Substitutions in a minibinder against a DUF2384 protein

The target was a DUF2384 domain-containing protein from an Acidimicrobiia bacterium.

Target sequence: MDGLTFLGPFLTRAEFSRLTGMSGRQVALRPDLLRIHGPLGEAYFAFQLDGCAIHPALGSVVHSLKDDYDDLAIADWLIHPHERLGRITPLRALRSRWSAEDVLLAAKEAGPRTE

Starting minibinder sequence: SSEARRLIERVRDILEEADRALEEGEDPEEIMWDFVEAQRLVRREAPKFSPEDREEIEREARRLLNRFFERALEAHRRERRRRR

Backbone model:
């Protein structure tokens, strides 16, 4: 989109906080965000942002899937095409006309990265 | 510039070490931090360069990082399939 700054697929907590206007504490405590944990803190998947805001439907889908799948598996599923969605990614479907309910139904039937 | 190439080579070196760890069977989730480290290096250092060098650094780093990201996800998928 905007090619002025390299963001890459991950944001630190501070970068996520700066882009969204959330405090670092709000970011760290938000249960419906996809992140990885490591020795240097937390890294958040950048695709969760639509501009400077978290996509509203994405959080409900993520929240529903976290009972059964780790964050990396959910992220992997979100960014790859799925046949039930007409060969678009779940992430693209959520940004278009598909309801969160329909995307979640596809996830429940096939599961993240089910073959 | 030679300084820009050196930064790109540092990124490549980090990712090559991470790739060897993937081949040795280390956990893809843990290895993803090497990817985060390489990303952080680029974000910290690239602004110190001229606009032309910065664009080259970011273009090359994006290519390297995206390629590694896909390999790590594939390794993670294979591990999940074995656990089923």
């Amino acid at each position: 989109m905007d090619g002025l700054t390299f963001l890459g697929p991950f944001l630190t907590r501070a970068e996520f906080s700066r882009l969204t206007g959330m405090s670092g504490r709000q970011v760290a405590l938000r249960p419906d965000l996809l992140r990885i944990h490591g020795p240097l803190g937390e890294a958040y998947f950048a695709f969760q942002l639509d501009g400077c805001a978290i996509h509203p439907a994405l959080g409900s889908v993520v929240h529903s899937l976290k009972d059964d799948y780790d964050d990396l598996a959910i992220a992997d599923w979100l960014i790859h095409p799925h046949e039930r969605l007409g060969r678009i990614t779940p992430l693209r479907a959520l940004r278009s006309r598909w309801s969160a309910e329909d995307v979640l139904l596809a996830a429940k039937e096939a599961g993240p990265r089910t073959e | 510039s030679s300084e820009a190439r050196r930064l790109i080579e540092r990124v490549r070196d980090i990712l090559e070490e991470a790739d060897r760890a993937l081949e040795e069977g280390e956990d893809p989730e843990e290895i993803m931090w090497d990817f985060v480290e390489a990303q952080r290096l680029v974000r910290r250092e690239a602004p110190k360069f001229s606009p032309e060098d910065r664009e080259e650094i970011e273009r090359e780093a994006r290519r390297l990082l995206n390629r590694f990201f896909e390999r790590a996800l594939e390794a993670h998928r294979r591990e999940r399939r074995r656990r089923r």

Every structure and outcome described here was computed, and none was confirmed by experiment.

In the p.Met32Arg mutant, predicted binding was far weaker than in the starting design, which served as the baseline. Met32, in the binder's second helix, had rested against target Phe10, Ile36 and Leu72. With arginine, the binder could not be placed reliably, probably because this greasy patch accommodated a charge poorly.

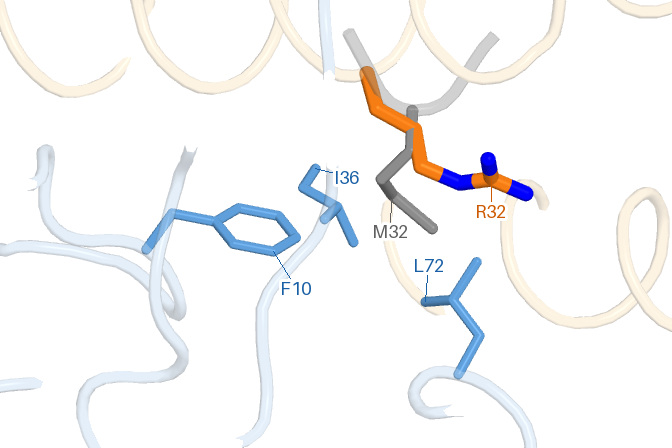
The p.Met32Arg substitution with target Phe10, Ile36 and Leu72, showing the old side chain in gray, the new in orange and target residues in blue. Only one of the repeated predictions is pictured each time, with dashes for its possible hydrogen bonds; a bond that most other predictions lack is treated as absent in the text.

Consider p.Phe35Tyr, which left modelled binding about the same and was not kept. Phe35, in the second helix, had touched target Pro9 and Phe10. Tyrosine made no consistent contact, suggesting that those interactions contributed little in this setting.

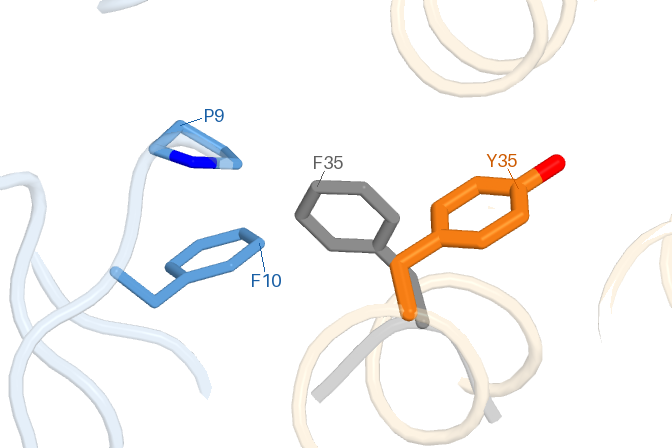
The p.Phe35Tyr substitution with target Pro9 and Phe10.

The thing to know about p.Arg43Lys is that it left the predicted interaction much as it was. At this second-helix position, lysine preserved the salt bridge to target Glu15 and the contact with Leu7, but lost the hydrogen bond to the Phe10 backbone. The baseline retained arginine.

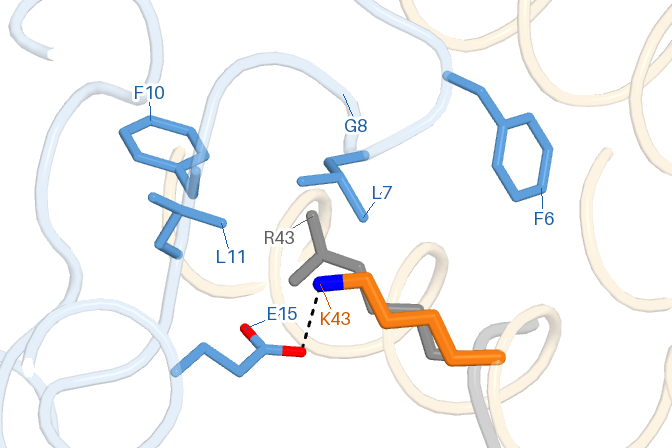
The p.Arg43Lys substitution with target Leu7, Phe10 and Glu15.

In the p.Leu73Lys mutant, computed binding was far weaker than in the baseline. Leu73, in the third helix, had lain against target Leu72 and Asp76. Although lysine might have paired with that aspartate, no dependable complex emerged, so nonpolar packing seemed to matter more.

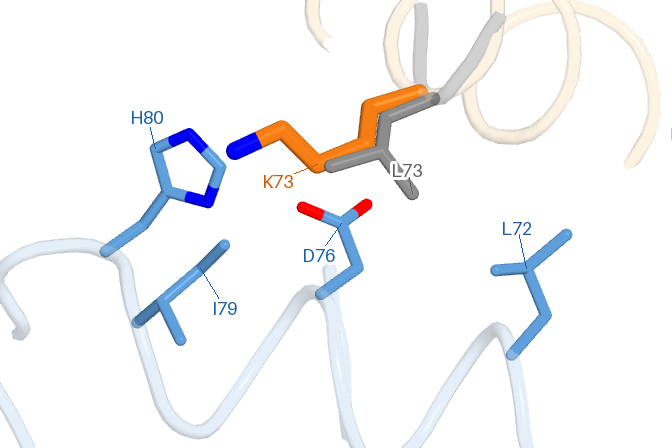
The p.Leu73Lys substitution, overlaid on the baseline pose, with target Leu72 and Asp76.

Consider p.Met32Gln, which greatly worsened predicted binding. The binder's placement became uncertain without methionine against target Phe10, Ile36 and Leu72. Glutamine is similar in length and uncharged, so polarity alone appeared enough to upset this site.

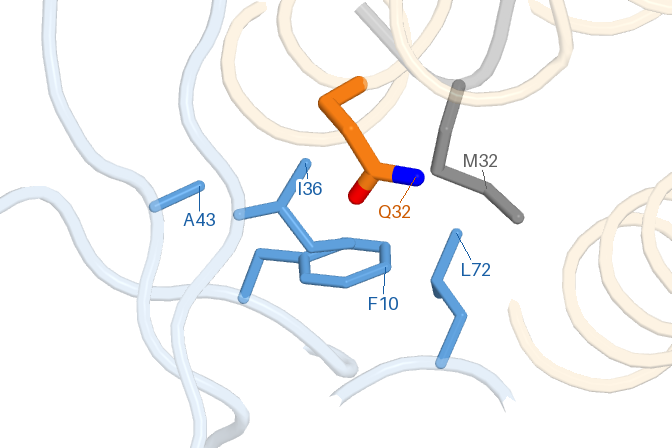
The p.Met32Gln substitution with target Phe10, Ile36 and Leu72.

The main point about p.Val36Arg + p.Arg81His is that it sharply weakened the modelled interaction, leaving no credible arrangement. Val36, in the second helix, had nestled against target Phe10 and Ala43, while Arg81, in the third, only grazed target Glu115. A bulky charge in valine's place was the likelier cause, though neither substitution was tested alone.

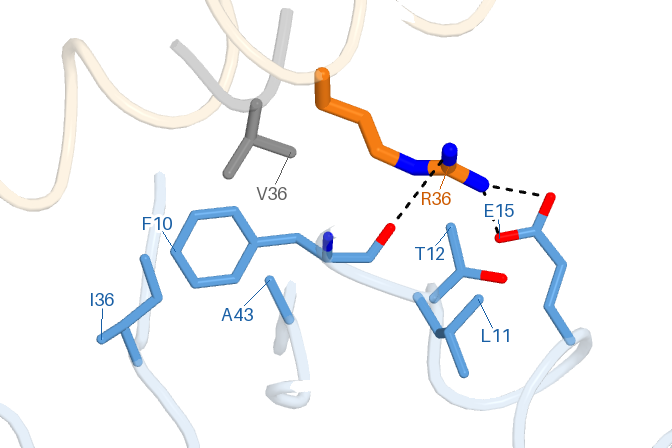
The p.Val36Arg substitution with target Phe10, Ile36 and Ala43.

In the p.Arg43Gln + p.Arg54Lys mutant, predicted binding was about as strong as in the baseline, which stayed unchanged. Binder position 54, in the third helix, engaged the target with neither side chain. Gln43 gave up arginine's contacts, including the salt bridge to target Glu15, which therefore looked dispensable.

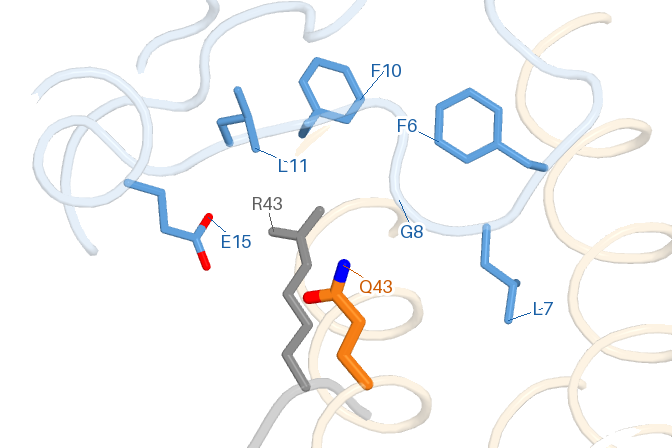
The p.Arg43Gln substitution with target Leu7, Phe10 and Glu15.

Consider p.Trp33Ala + p.Arg77His, which made computed binding far worse and the binding mode uncertain. Trp33, in the second helix, had covered the target's strand and loop residues from His37 to Ala43 and hydrogen-bonded to the His37 backbone. Arg77, in the third, had formed a salt bridge with target Asp76 and a hydrogen bond with His80. Alanine could hardly replace the broad indole ring, but either loss may have contributed.

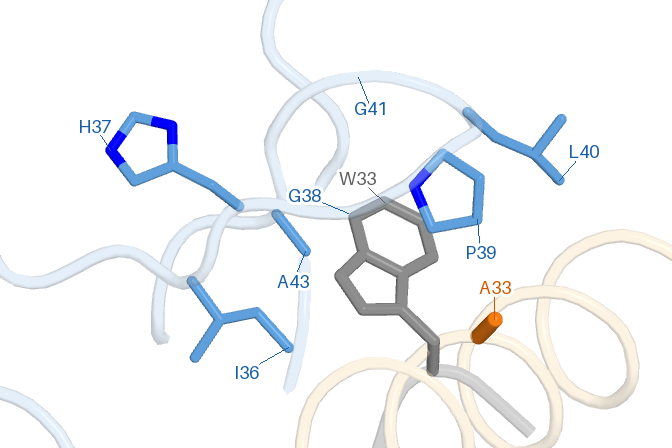
The p.Trp33Ala substitution, overlaid on the baseline pose, with target His37, Pro39 and Ala43.

The thing to know about p.Phe69Leu + p.Arg77Lys is that it weakened the predicted interaction. Phe69, in the third helix, had met target Phe10 and Phe45, whereas the smaller leucine only brushed Ile79. Binder Lys77 kept the salt bridge to target Asp76 but lost the bond to His80. Both positions shed contacts, so the cost could not be assigned to either.

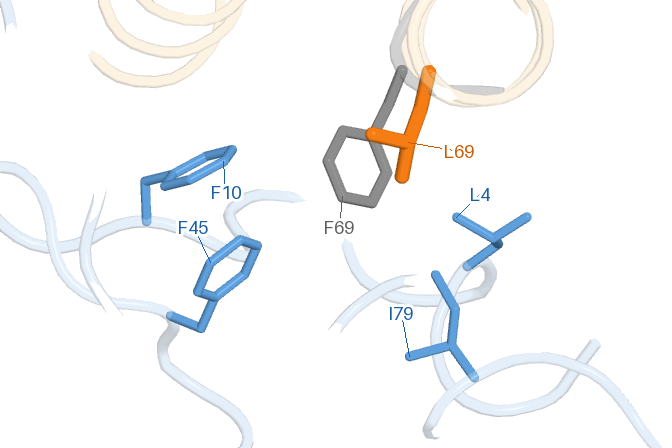
The p.Phe69Leu substitution with target Phe10, Phe45 and Ile79.

In the p.Gln39Asp mutant, modelled binding was stronger, and this design became the baseline. Like glutamine, the second-helix aspartate touched target Phe10 and hydrogen-bonded to its backbone, but it traded contact with Gly8 for Phe6 and Pro9. Binder Met32, Phe35 and Phe69 lost contact with target Phe10, while binder Arg43 reached target Pro9 and binder Arg80 reached target Glu115. The shorter side chain may have let the target loop settle differently.

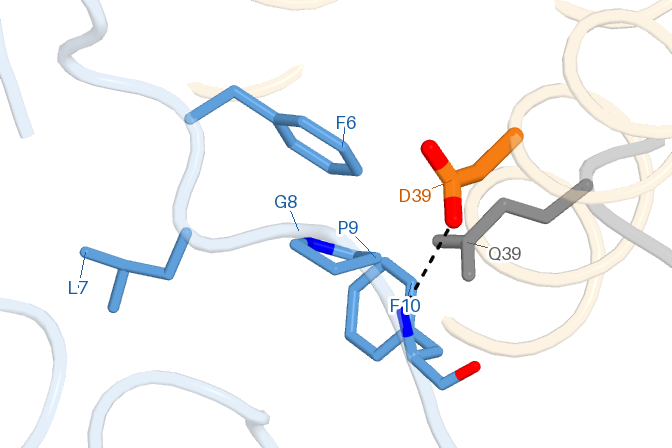
The p.Gln39Asp substitution with target Phe6, Gly8, Pro9 and Phe10.

Consider p.Glu26Ala + p.Phe69Leu, which improved predicted binding and was carried forward. Position 26, in a binder loop, had no regular partner before or after. Binder Phe69 had by now lain against target Phe6 and Ile79, and leucine instead met Phe6 and Leu7. Binder Asn66 gained a hydrogen bond to the target Leu4 backbone, while binder Asp39 and Glu70 lost theirs to target Phe10 and His80. Leucine may have suited the rearranged interface, but both the baseline and the accompanying substitution differed from its earlier test.

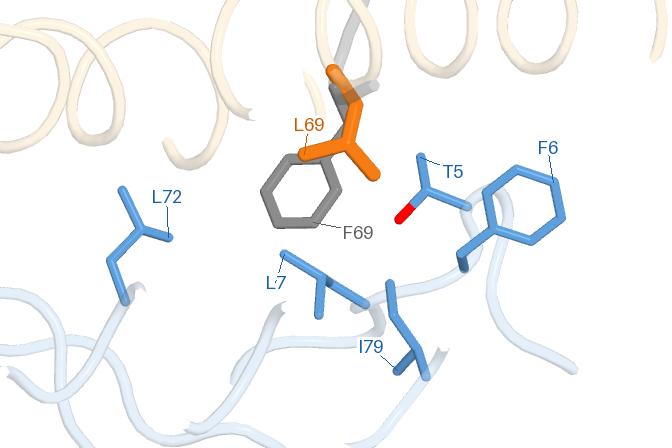
The p.Phe69Leu substitution with target Phe6, Leu7 and Ile79.

The main point about p.Trp33Ser + p.Glu70Leu is that it greatly weakened the computed interaction, and no trustworthy complex formed. Binder Trp33 had spread across much of the target stretch from Ile36 to Ala43, whereas Glu70, in the third helix, scarcely reached target His80. Suspicion again fell on the missing tryptophan ring, although its removal was not isolated.

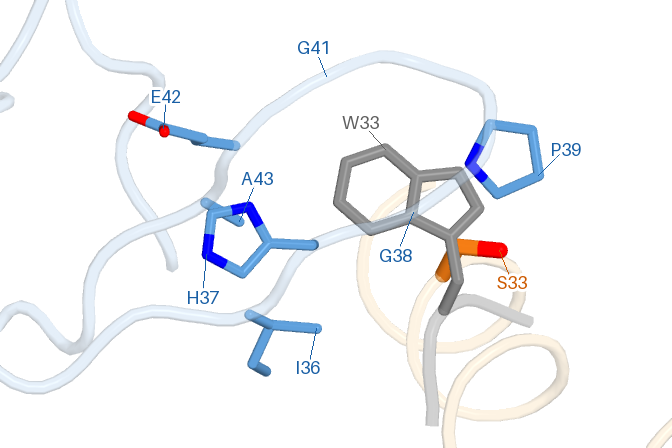
The p.Trp33Ser substitution with target Ile36, His37, Pro39 and Ala43.

In the p.Glu29Pro + p.Phe35Tyr mutant, predicted binding was stronger, and both substitutions joined the baseline. Pro29, early in the second helix where proline is often tolerated, kept contact with target Leu72 and removed a negative charge near Asp70. Binder Tyr35 stayed against target Phe10 and exchanged contact with Thr5 for a hydrogen bond to the Leu7 backbone, while binder Asn66 lost its bond to target Leu4. Reduced repulsion, the new bond or both could explain the gain, since tyrosine had made no such bond in its earlier, neutral test.

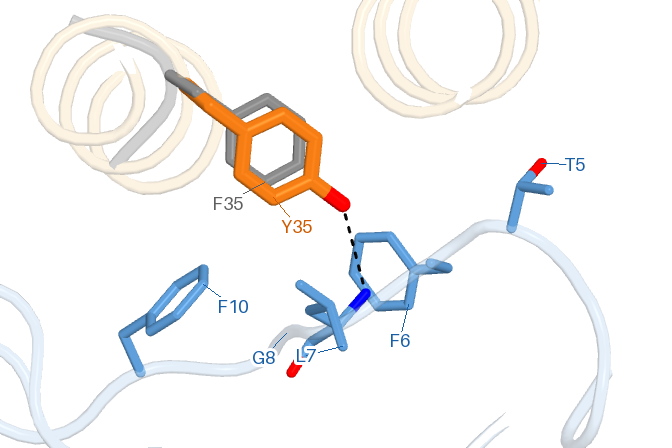
The p.Phe35Tyr substitution with target Thr5, Leu7 and Phe10.

Consider p.Asp39Lys + p.Arg62Tyr, which severely worsened modelled binding. Binder Asp39 had touched target Phe10, and Arg62, in the third helix, had leaned on target Phe6. A longer, oppositely charged residue or a rigid ring could each have disturbed this target loop, but the mutant's placement was too uncertain to tell.

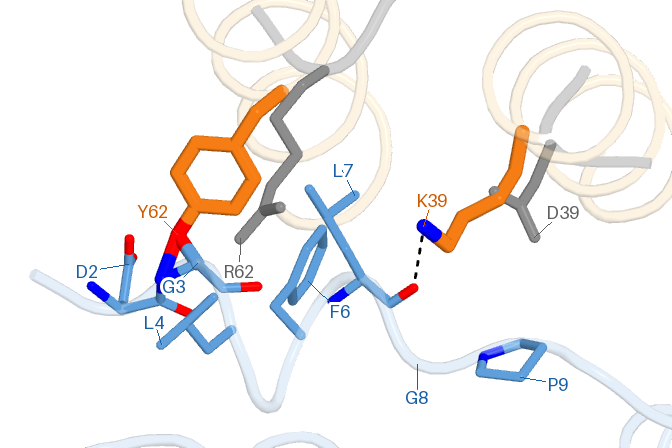
The p.Asp39Lys + p.Arg62Tyr substitutions with target Leu4, Phe6 and Pro9.

The thing to know about p.Glu24Arg + p.Ala72Val is that it hardly altered the predicted interaction and was not retained. Position 24, in the first helix, remained without a target partner. Val72, in the third, merely skimmed target Leu72, apparently too lightly to matter.

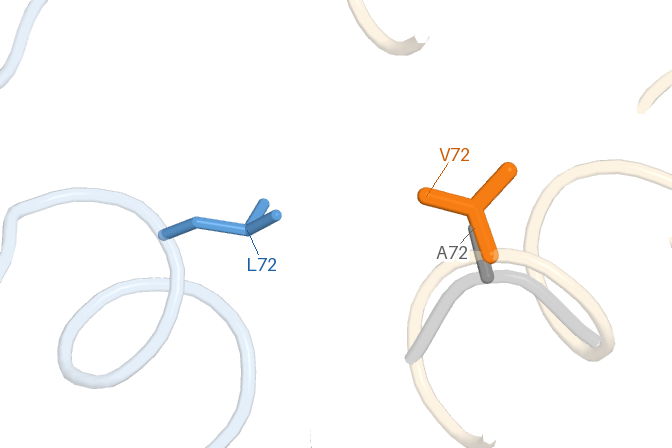
The p.Ala72Val substitution with target Leu72.

In the p.His76Asn mutant, computed binding was about as strong as in the baseline, which kept histidine. This third-helix asparagine preserved the hydrogen bond to target Asp70 and the contact with Leu72, but no longer touched Ala73. Binder Arg80 gained a salt bridge to target Asp70, while binder Arg77 lost its bond to target His80. A smaller hydrogen-bond donor seemed sufficient here.

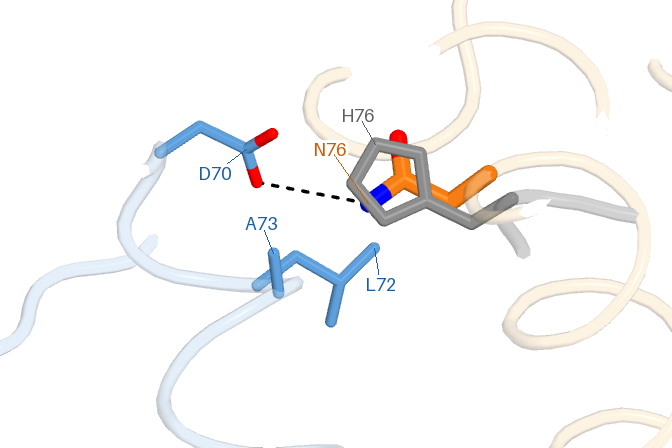
The p.His76Asn substitution with target Asp70, Leu72 and Ala73.

Consider p.Met32Phe + p.Glu79Ala, which worsened predicted binding. Binder Phe32 kept methionine's contacts with target Ile36 and Leu72 and added Leu7, while position 79, in the third helix, made no lasting contact either way. The contacts alone did not explain the decline.

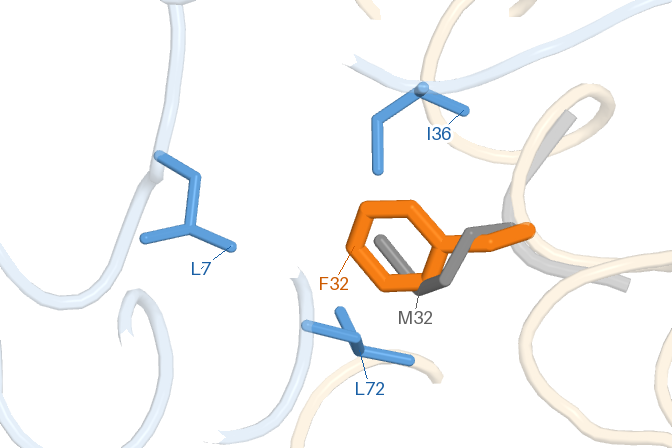
The p.Met32Phe substitution with target Leu7, Ile36 and Leu72.

The main point about p.Glu79Ala alone is that it left the modelled interaction essentially unchanged, and it was not kept. Neither side chain engaged the target. This implicated binder Phe32 in the preceding decline, perhaps because a rigid ring fitted less well than flexible methionine.

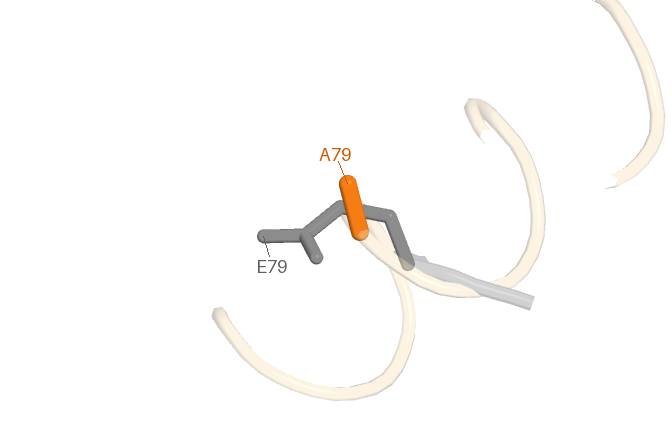
The p.Glu79Ala substitution, with no target residue near enough to draw.

In the p.Glu37Val + p.His76Asn mutant, predicted binding roughly matched the baseline, and neither substitution was adopted. Position 37, in the second helix, had no stable target contact before or after. Binder Asn76 again held target Asp70 and Leu72. Binder Arg77 lost its bond to target His80 and binder Arg80 its contact with target Ala73, at no evident net cost.

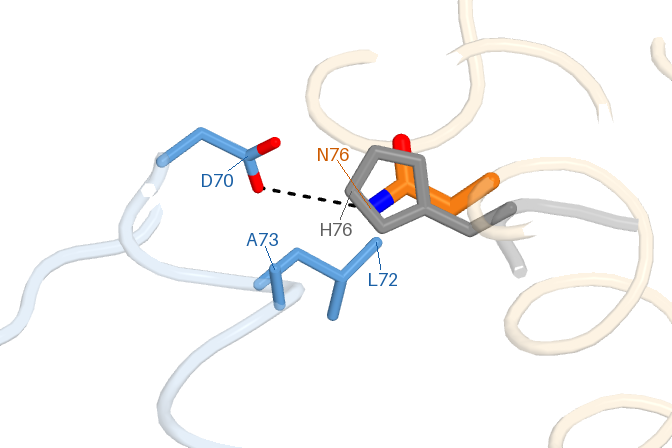
The p.His76Asn substitution beside target Asp70, Leu72 and Ala73.

The best design overall carried p.Glu26Ala + p.Glu29Pro + p.Phe35Tyr + p.Gln39Asp + p.Phe69Leu. It was predicted to bind far better than the starting design, with a confidently modelled interface.

Final sequence: SSEARRLIERVRDILEEADRALEEGADPPEIMWDYVEADRLVRREAPKFSPEDREEIEREARRLLNRFLERALEAHRRERRRRR

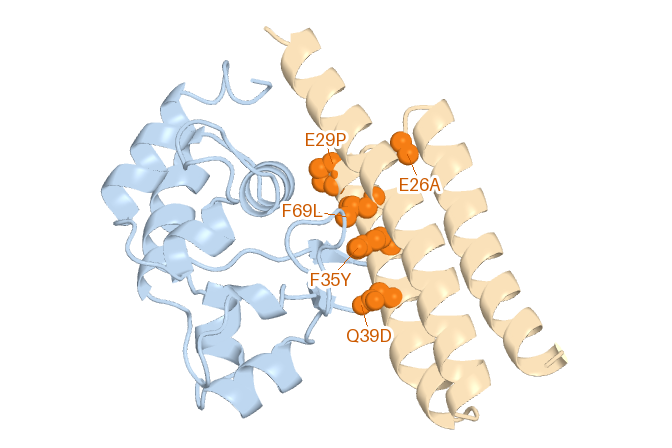
The whole final complex, with the target in pale blue, the binder in pale orange and side chains that differ from the start as orange spheres.

For this target, the predictions favored a nonpolar core on the binder's second and third helices: flexible Met32 against target Ile36 and Leu72, and Leu73 against target Leu72 and Asp76. Paired substitutions also pointed to a broad Trp33 over the target stretch from Ile36 to Ala43 and a compact Val36 beside target Phe10. Along the target loop from Thr5 to Phe10, they favored a short Asp39. A hydrogen-bonding Tyr35 and an aliphatic Leu69 on that loop, and an uncharged Pro29 beside target Leu72, were favored too, though only as members of pairs.

The polar edge of the binder was more forgiving. Position 76 accepted histidine or asparagine as a partner for target Asp70, and position 43 did not need its salt bridge. Arg77, facing target Asp76, was safest left alone, since both mutants that changed it fared worse. The predictions argued against charged, polar or aromatic replacements at binder position 32 and lysine at 73, and, less certainly, against a small residue at 33 or a long, positive one at 36 or 39.